# Nanobody design against toxin Doc

The target is toxin Doc from Isoptericola: MTALPTHADTLAICRRFGWHEREPGALLHVLSRPAGRQFGVELFPGVHAKAAALMDTVNRLHPLVDGNKRLSWILVLRTYQLAGLHIEADDDQAEVFVLTVAGPHLSVERIAEWLADHCQSGPSIKG

The starting nanobody, numbered sequentially along its chain like the target: QVQLQESGGGLVQAGGSLRLSCAASGNTDSIHSMGWYRQAPGKEREFVAAISRRGTTRYADSVKGRFTISRDNAKNTVYLQMNSLKPEDTAVYYCASFLPDYWGQGTQVTVSS

Computed backbone of the complex, before any changes:
């Protein structure tokens, strides 16, 4: 079972950056979808699919007044951290990738493929 | 705070060209990456192109080869050169930034048959 960022952790992140929910419960809604199951089967099995679904859902539903693009990326990084993994990507490539996802034209599967291609074991060593 | 203002939209015949500009104002010293998006009536906003501060670019498949994103960091402005325009390019075009995370107000592009 792949762990996802908790609602409490997400609220703490938002508090630190001064980001506010567009309406009460918006973050709970967004965080619940990547954990979704249908007929007892995970809709997004594994870390890459769950992180991709989380990233996609935040950018489609806009749970915050501001900061949705940044939150989506922070939550992706957190998802990998919880799994003992990290994303290894050039900063410029990561930044433009987030912008790509912020306008829905990539499927969750395509997002997951990019994340898998840039995933490594252990904690991030980027400074 | 950063504010993004799009300009350069208008009416153009198919096959024609337009150049959009997105000017950033306010506390702009920290703007890293910017992108262009578009939204046609009744459709979701979709990604068009993005550029990092150092010039790394990505394009949606539907515009690759026809559109070019560029930036002038001294002016805090990002451009979208749109060539070989088609009626399906008709949309409101928005610019957006990442680090910091802002959206512009949009500019209408209409491509006639």
């Amino acid at each position: 079972m792949t762990a996802l960022p908790t609602h409490a952790d997400t609220l703490a992140i938002c508090r630190r950056f001064g980001w506010h929910e567009r309406e009460p419960g918006a973050l709970l809604h967004v965080l619940s979808r990547p954990a979704g199951r249908q007929f007892g089967v995970e809709l997004f099995p594994g870390v890459h699919a769950k992180a991709a679904a989380l990233m996609d859902t935040v950018n489609r539903l806009h749970p915050l007044v501001d900061g949705n693009k940044r939150l989506s990326w922070i939550l992706v990084l957190r998802t990998y951290q919880l799994a003992g993994l990290h994303i290894e990507a050039d900063d410029d490539q990561a930044e433009v990738f987030v912008l790509t996802v912020a306008g829905p034209h990539l499927s969750v599967e395509r997002i997951a493929e990019w994340l898998a291609d840039h995933c490594q074991s252990g904690p991030s060593i980027k400074g | 705070q950063v504010q993004l203002q799009e300009s350069g939209g208008g009416l153009v015949q198919a096959g024609g060209s337009l150049r959009l500009s997105c000017a950033a104002s306010g506390n702009t010293d920290s703007i890293h990456s910017m992108g262009w998006y578009r939204q046609a009536p009744g459709k979701e906003r979709e990604f068009v192109a993005a550029i990092s501060r150092r010039g790394t670019t990505r394009y949606a498949d539907s515009v690759k080869g026809r559109f070019t994103i560029s930036r002038d960091n001294a002016k805090n402005t990002v451009y979208l050169q749109m060539n070989s325009l088609k009626p399906e390019d008709t949309a409101v075009y928005y610019c957006a930034s990442f680090l910091p995370d802002y959206w512009g107000q949009g500019t209408q592009v209409t491509v006639s048959s």

All structures and binding outcomes here are computed predictions, untested by experiment.

## 1. T56I

The binder's Thr56, in CDR2, rests against target Asp92. Next to the starting sequence, the T56I variant is predicted to bind better.

Isoleucine keeps that contact. Elsewhere, binder Ser33 gains a backbone hydrogen bond to target Glu95 and binder Asp101 meets target Arg70, while binder Ala50 leaves target Val96. The larger, still beta-branched side chain may settle the binder slightly differently. This design becomes the parent sequence, on which further swaps are made.

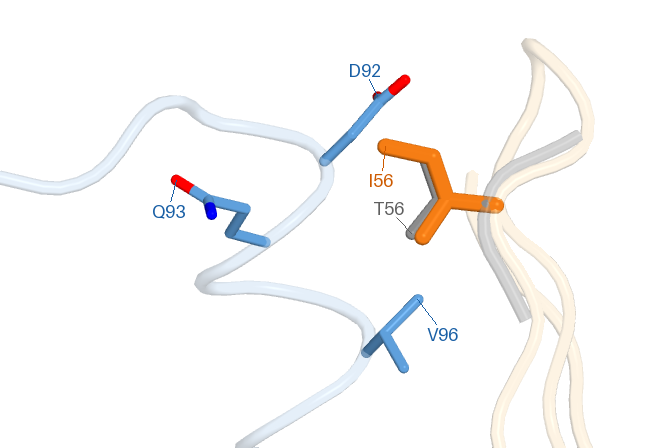
T56I, with the old side chain in gray, the new one in orange, and target Asp92, Gln93 and Val96 in blue. Dashes in these pictures mark polar contacts in a single prediction; the text follows the consensus of the predictions, so the two can differ.

## 2. D101Y

Binder Asp101, in CDR3, lies against the target's Gly67–Arg70 stretch, hydrogen bonding to the backbone of Asn68, Lys69 and Arg70 and forming a salt bridge with Lys69. Following D101Y, the modelled complex is far less stable.

No reliable binding arrangement emerges. Backbone NH groups at the start of a helix make a natural nest for a carboxylate, and a bulky, neutral ring probably cannot substitute. Asp101 stays.

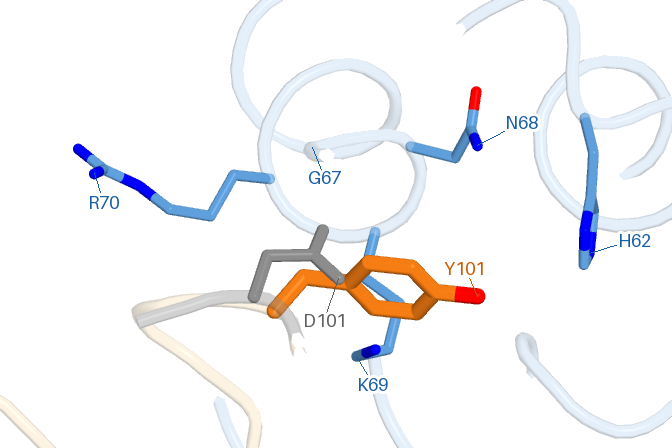
D101Y overlaid on the parent's pose, near target His62 and Gly67 through Arg70.

## 3. L99F

Binder Leu99, in CDR3, leans on target Arg70. The predicted interaction between the target and the L99F variant suffers.

Phenylalanine still touches Arg70, but binder Asp101 loses its packing against that residue and sits near the similarly charged target Asp66. The ring may shift the loop enough to disturb Asp101, so leucine is retained.

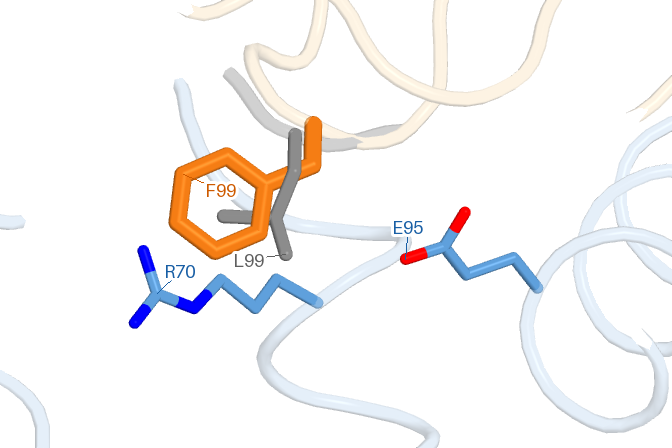
L99F beside target Arg70 and Glu95.

## 4. G35R

Binder Gly35, in CDR1, only grazes target Leu99. With G35R, the expected affinity falls far below that of the parent sequence.

The variant has no convincing docked structure. Glycine probably leaves room for the target's leucine, and arginine would force a long, charged chain into that nonpolar space. The swap is dropped.

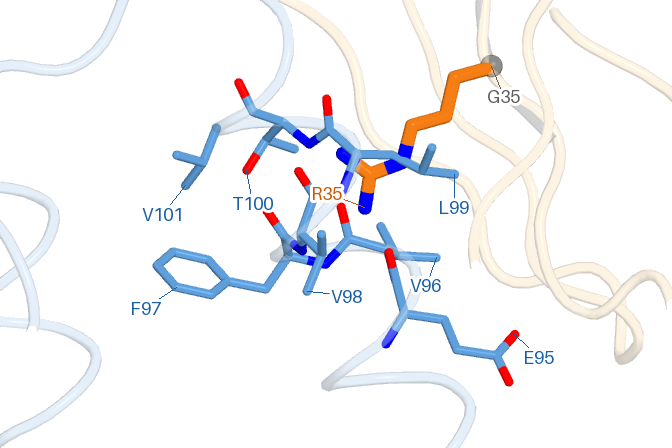
G35R overlaid on the parent's pose, facing target Glu95 through Val101.

## 5. S33D

Binder Ser33, in CDR1, sits against target Glu95 and hydrogen bonds to it through both backbone and side chain. In the prediction, the S33D mutant looks like a large step backward.

Its placement on the target becomes uncertain. Aspartate is larger, lacks the hydroxyl donor and brings negative charge up to a glutamate, any of which could be responsible. Serine remains.

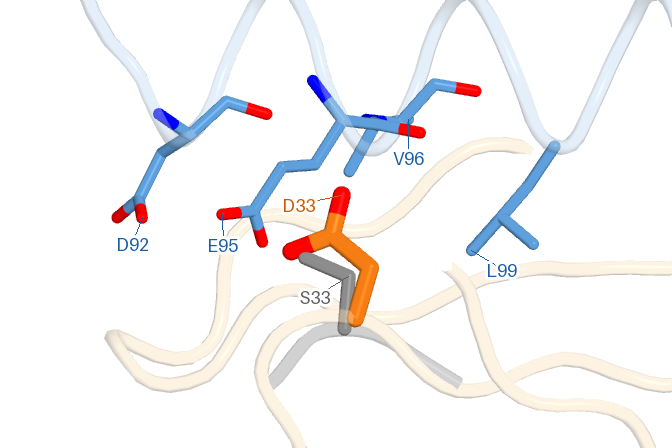
S33D overlaid on the parent's pose, near target Asp92, Glu95, Val96 and Leu99.

## 6. D101E

This swap lengthens the binder's acidic side chain that holds the backbone of target Asn68–Arg70 and pairs with Lys69. Next to the parent sequence, the D101E variant is predicted to bind far worse.

No dependable complex is found, although the charge is preserved. The extra methylene likely carries the carboxylate past its hydrogen bond partners, which suggests that reach matters here. The parent is unchanged.

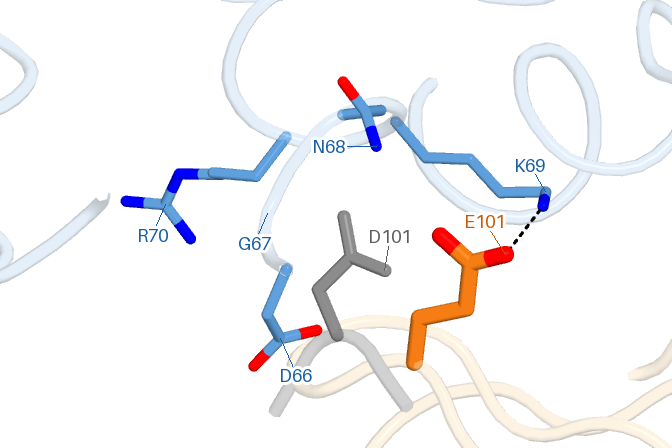
D101E beside target Asp66 through Arg70.

## 7. R58Y

Binder Arg58, in CDR2, lies across target Val96 and Thr100. Following R58Y, the computed complex is about equally stable.

Tyrosine just brushes Val96 and no longer touches Thr100. Since so little changes, arginine's contacts probably bring little net benefit. The swap is not carried forward.

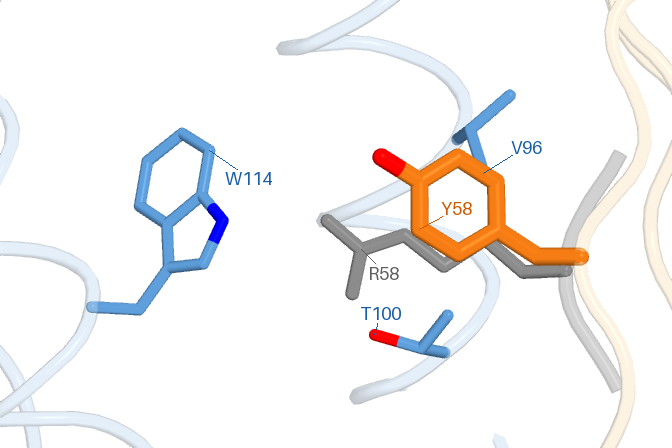
R58Y near target Val96, Thr100 and Trp114.

## 8. Y102W

Binder Tyr102, in CDR3, hydrogen bonds to target Lys69 through its backbone. The predicted interaction between the target and the Y102W variant is essentially unaffected.

Tryptophan keeps the bond, as suits a contact that needs no particular side chain. Binder Arg54 loses a salt bridge to target Asp90, and binder Phe98 slips off Lys69, with no evident net cost. The parent keeps tyrosine.

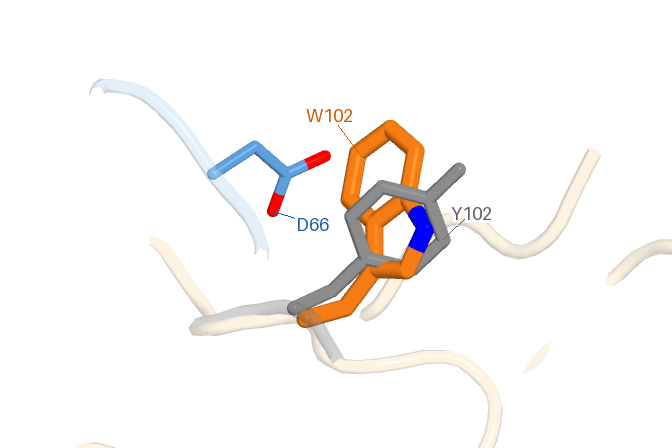
Y102W near target Asp66.

## 9. S33H

Here histidine replaces the binder serine that hydrogen bonds to target Glu95. Relative to the parent sequence, the expected affinity of the S33H variant is sharply lowered.

The model cannot place this binder with confidence. Histidine can donate a hydrogen bond and carries no negative charge, so repulsion cannot be the whole story at this position. Space is probably tight, and Ser33 is kept.

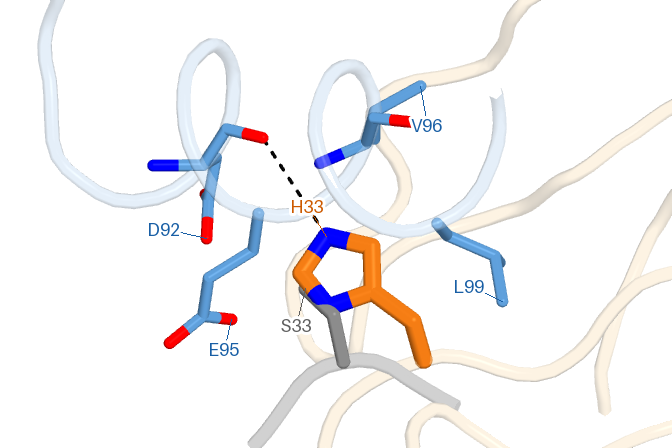
S33H beside target Asp92, Glu95, Val96 and Leu99.

## 10. D101T

Threonine takes the place of the binder aspartate that grips the target's Asn68–Arg70 backbone and Lys69 side chain. Computationally, the D101T mutant looks like a major step backward.

It yields no trustworthy pose. Threonine is small and polar, but a hydroxyl cannot form a salt bridge and is unlikely to reproduce the carboxylate's hydrogen bonding. The swap is set aside.

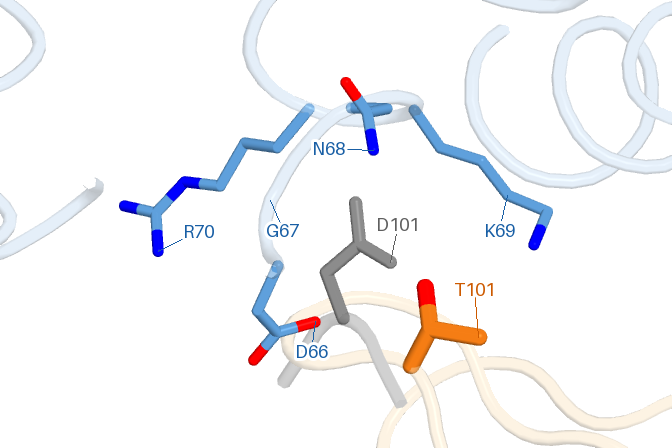
D101T beside target Asp66 through Arg70.

## 11. R58A

This swap trims binder Arg58, which packs against target Val96 and Thr100, to a methyl group. Next to the parent sequence, the R58A variant is predicted to bind better.

Alanine makes only glancing contact with both residues, and nothing new forms to explain the gain. Perhaps holding a long, flexible, charged chain there costs more than it returns. The parent sequence now carries T56I and R58A.

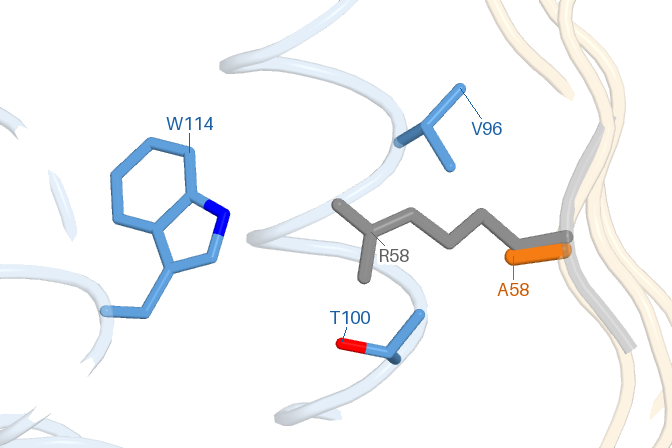
R58A near target Val96, Thr100 and Trp114.

## 12. D101T with Ala58 in place

In the new parent, binder Asp101 still bonds to the target's Asn68–Arg70 backbone and pairs with Lys69. Following D101T, the modelled complex is far less stable.

Again no clear docking results. The gain at position 58 apparently cannot make up for a missing carboxylate, so aspartate stays.

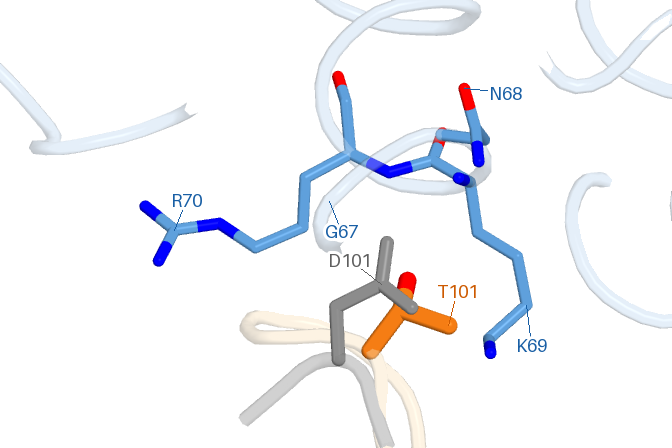
D101T overlaid on the parent's pose, near target Gly67 through Arg70.

## 13. S52T

Binder Ser52, in CDR2, touches target Asp92 and hydrogen bonds to it. The predicted interaction between the target and the S52T variant suffers badly.

No credible bound structure is obtained. Threonine retains a hydroxyl, so the likely trouble is its added methyl, which could crowd the site or turn the hydroxyl away. Serine is retained.

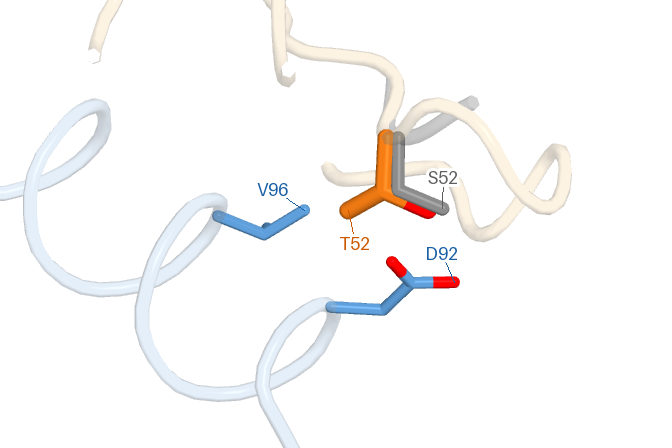
S52T overlaid on the parent's pose, near target Asp92 and Val96.

## 14. F98L

Binder Phe98, in CDR3, nestles among target Lys69, Arg70, Glu95, Val98 and Leu99. With F98L, the expected affinity is neither clearly raised nor lowered relative to the parent sequence.

Leucine reaches all of these except Arg70, and binder Trp103 now touches Lys69. Binder His32 loses its hold on target Glu95, as does the backbone of binder Ser33. Hydrophobic filling seems to matter more than aromaticity, but without a gain the parent keeps phenylalanine.

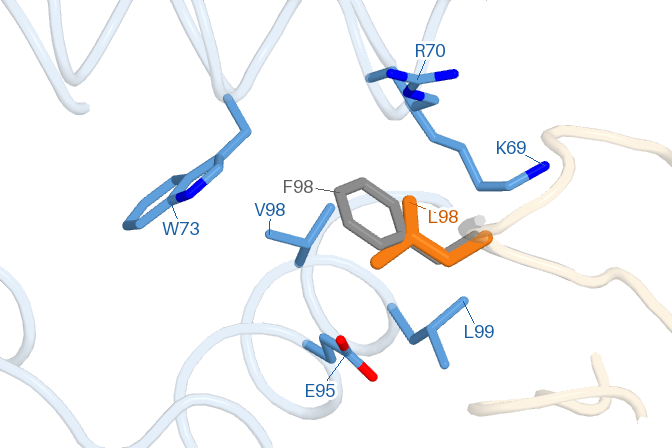
F98L among target Lys69, Arg70, Trp73, Glu95, Val98 and Leu99.

## 15. A58L

Binder Ala58 lightly skims target Val96 and Thr100. In the prediction, the A58L mutant looks like a substantial step backward.

Leucine packs against both, but the binder loses the Ser33 backbone hydrogen bond to target Glu95 and the Ser52 hydrogen bond to target Asp92. Size alone cannot explain this, since arginine and tyrosine are tolerated. Leucine's forked, nonplanar shape may wedge the surfaces apart. Alanine stays.

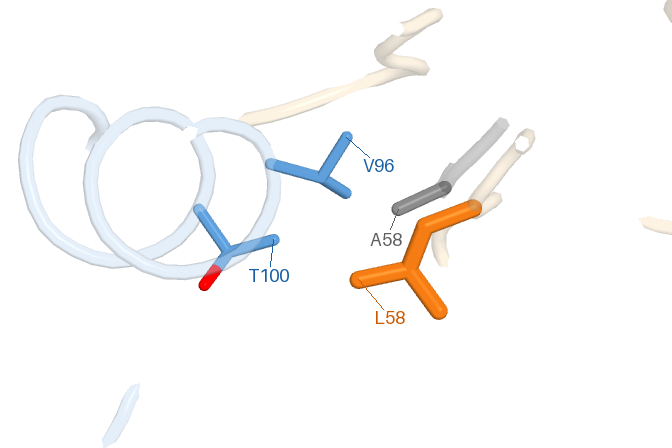
A58L beside target Val96 and Thr100.

## 16. D101Y with Ala58 in place

Tyrosine again replaces binder Asp101, the partner of target Lys69 and the surrounding backbone. Next to the parent sequence, this variant is predicted to bind far worse.

As before, no reliable pose appears, and the swap is discarded. Taken with glutamate and threonine, this suggests the site needs both aspartate's charge and its short reach.

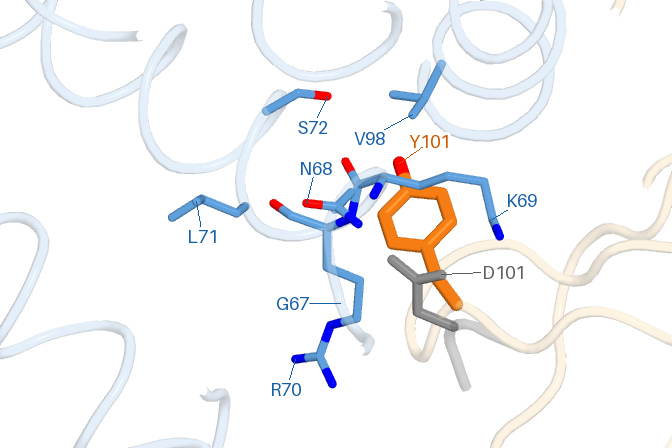
D101Y overlaid on the parent's pose, near target Gly67 through Ser72 and Val98.

## 17. P100S

Binder Pro100, in CDR3, has no consistent contact with the target. Following P100S, the computed complex is more stable.

The backbone of Ser100 hydrogen bonds to target Lys69. Its binder neighbors gain backbone hydrogen bonds too: Leu99 to target Arg70, and Asp101 to target Asp66, despite the nearness of those like charges. Some contacts loosen, namely binder His32 with target Glu95, binder Tyr37 with target Ala102, and binder Phe47 with the backbone of target Gly103. Removing proline's ring probably frees the loop to fit the target more closely. P100S joins the parent sequence.

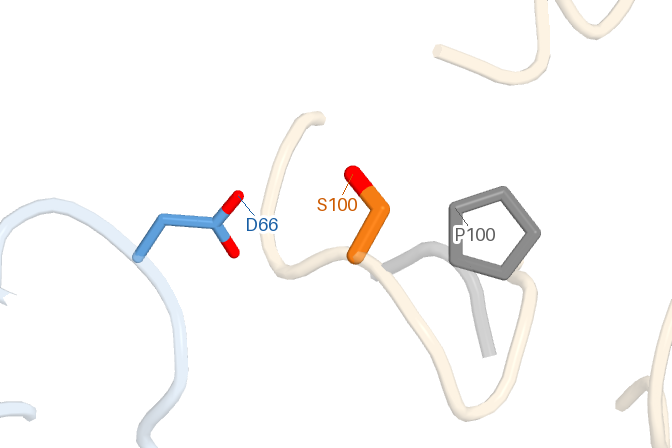
P100S near target Asp66, with the previous binder overlaid on the new pose.

## 18. S33I

Binder Ser33 still touches and hydrogen bonds to target Glu95. The predicted interaction between the target and the S33I variant suffers severely.

No well-defined complex is found. Isoleucine adds bulk and offers the glutamate no side-chain donor. Acidic, aromatic and aliphatic replacements all fare poorly, pointing to a need for something small and polar. Serine stays.

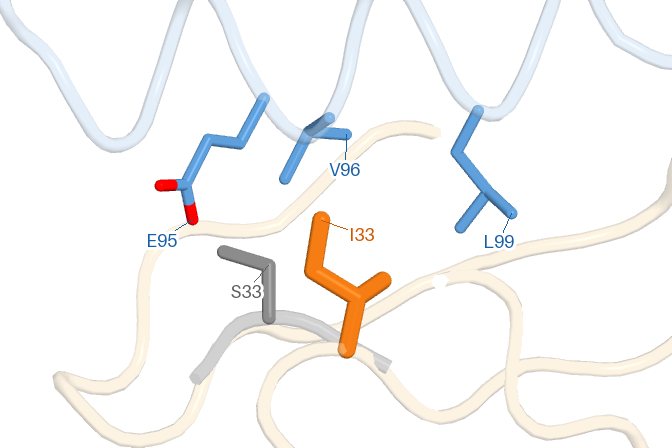
S33I beside target Glu95, Val96 and Leu99.

## What the target wants from a binder

The best design combines T56I, R58A and P100S, and is predicted to bind far better than the start, with a confidently modelled interface.

Its sequence: QVQLQESGGGLVQAGGSLRLSCAASGNTDSIHSMGWYRQAPGKEREFVAAISRRGITAYADSVKGRFTISRDNAKNTVYLQMNSLKPEDTAVYYCASFLSDYWGQGTQVTVSS

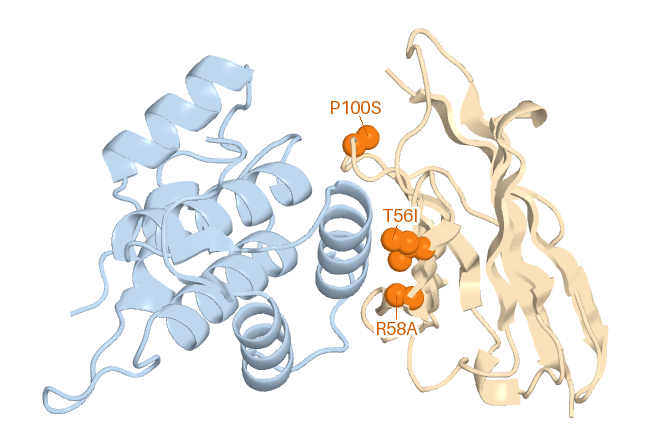
The final complex, with the target in pale blue, the binder in pale orange and the changed side chains as orange spheres.

At the target's Asp66–Arg70 stretch, the predictions favor aspartate at binder position 101, pairing with Lys69 and bonding to the nearby backbone. Glutamate, threonine and tyrosine are all to be avoided. The surrounding CDR3 binds largely through its own backbone, and does better with serine than proline at 100 and with leucine than phenylalanine at 99.

Along the target helix bearing Asp92 and Glu95, the predictions favor serine at binder positions 33 and 52, where even modest enlargement is costly, and isoleucine over threonine at 56. In the final model, binder His32 and Arg53 also engage Glu95, while binder Arg54 pairs with target Asp90 and Asp92, though none of these three is varied.

Around target Val98 and Leu99, the modelled interface calls for a hydrophobic side chain at binder position 98, either phenylalanine or leucine. Binder Tyr37, Phe47 and Ala50, also unvaried, cover target Leu99 and its surroundings. Nearby, the predictions favor leaving room: glycine over arginine at binder position 35, and alanine at 58, where leucine adds contact but greatly weakens predicted binding.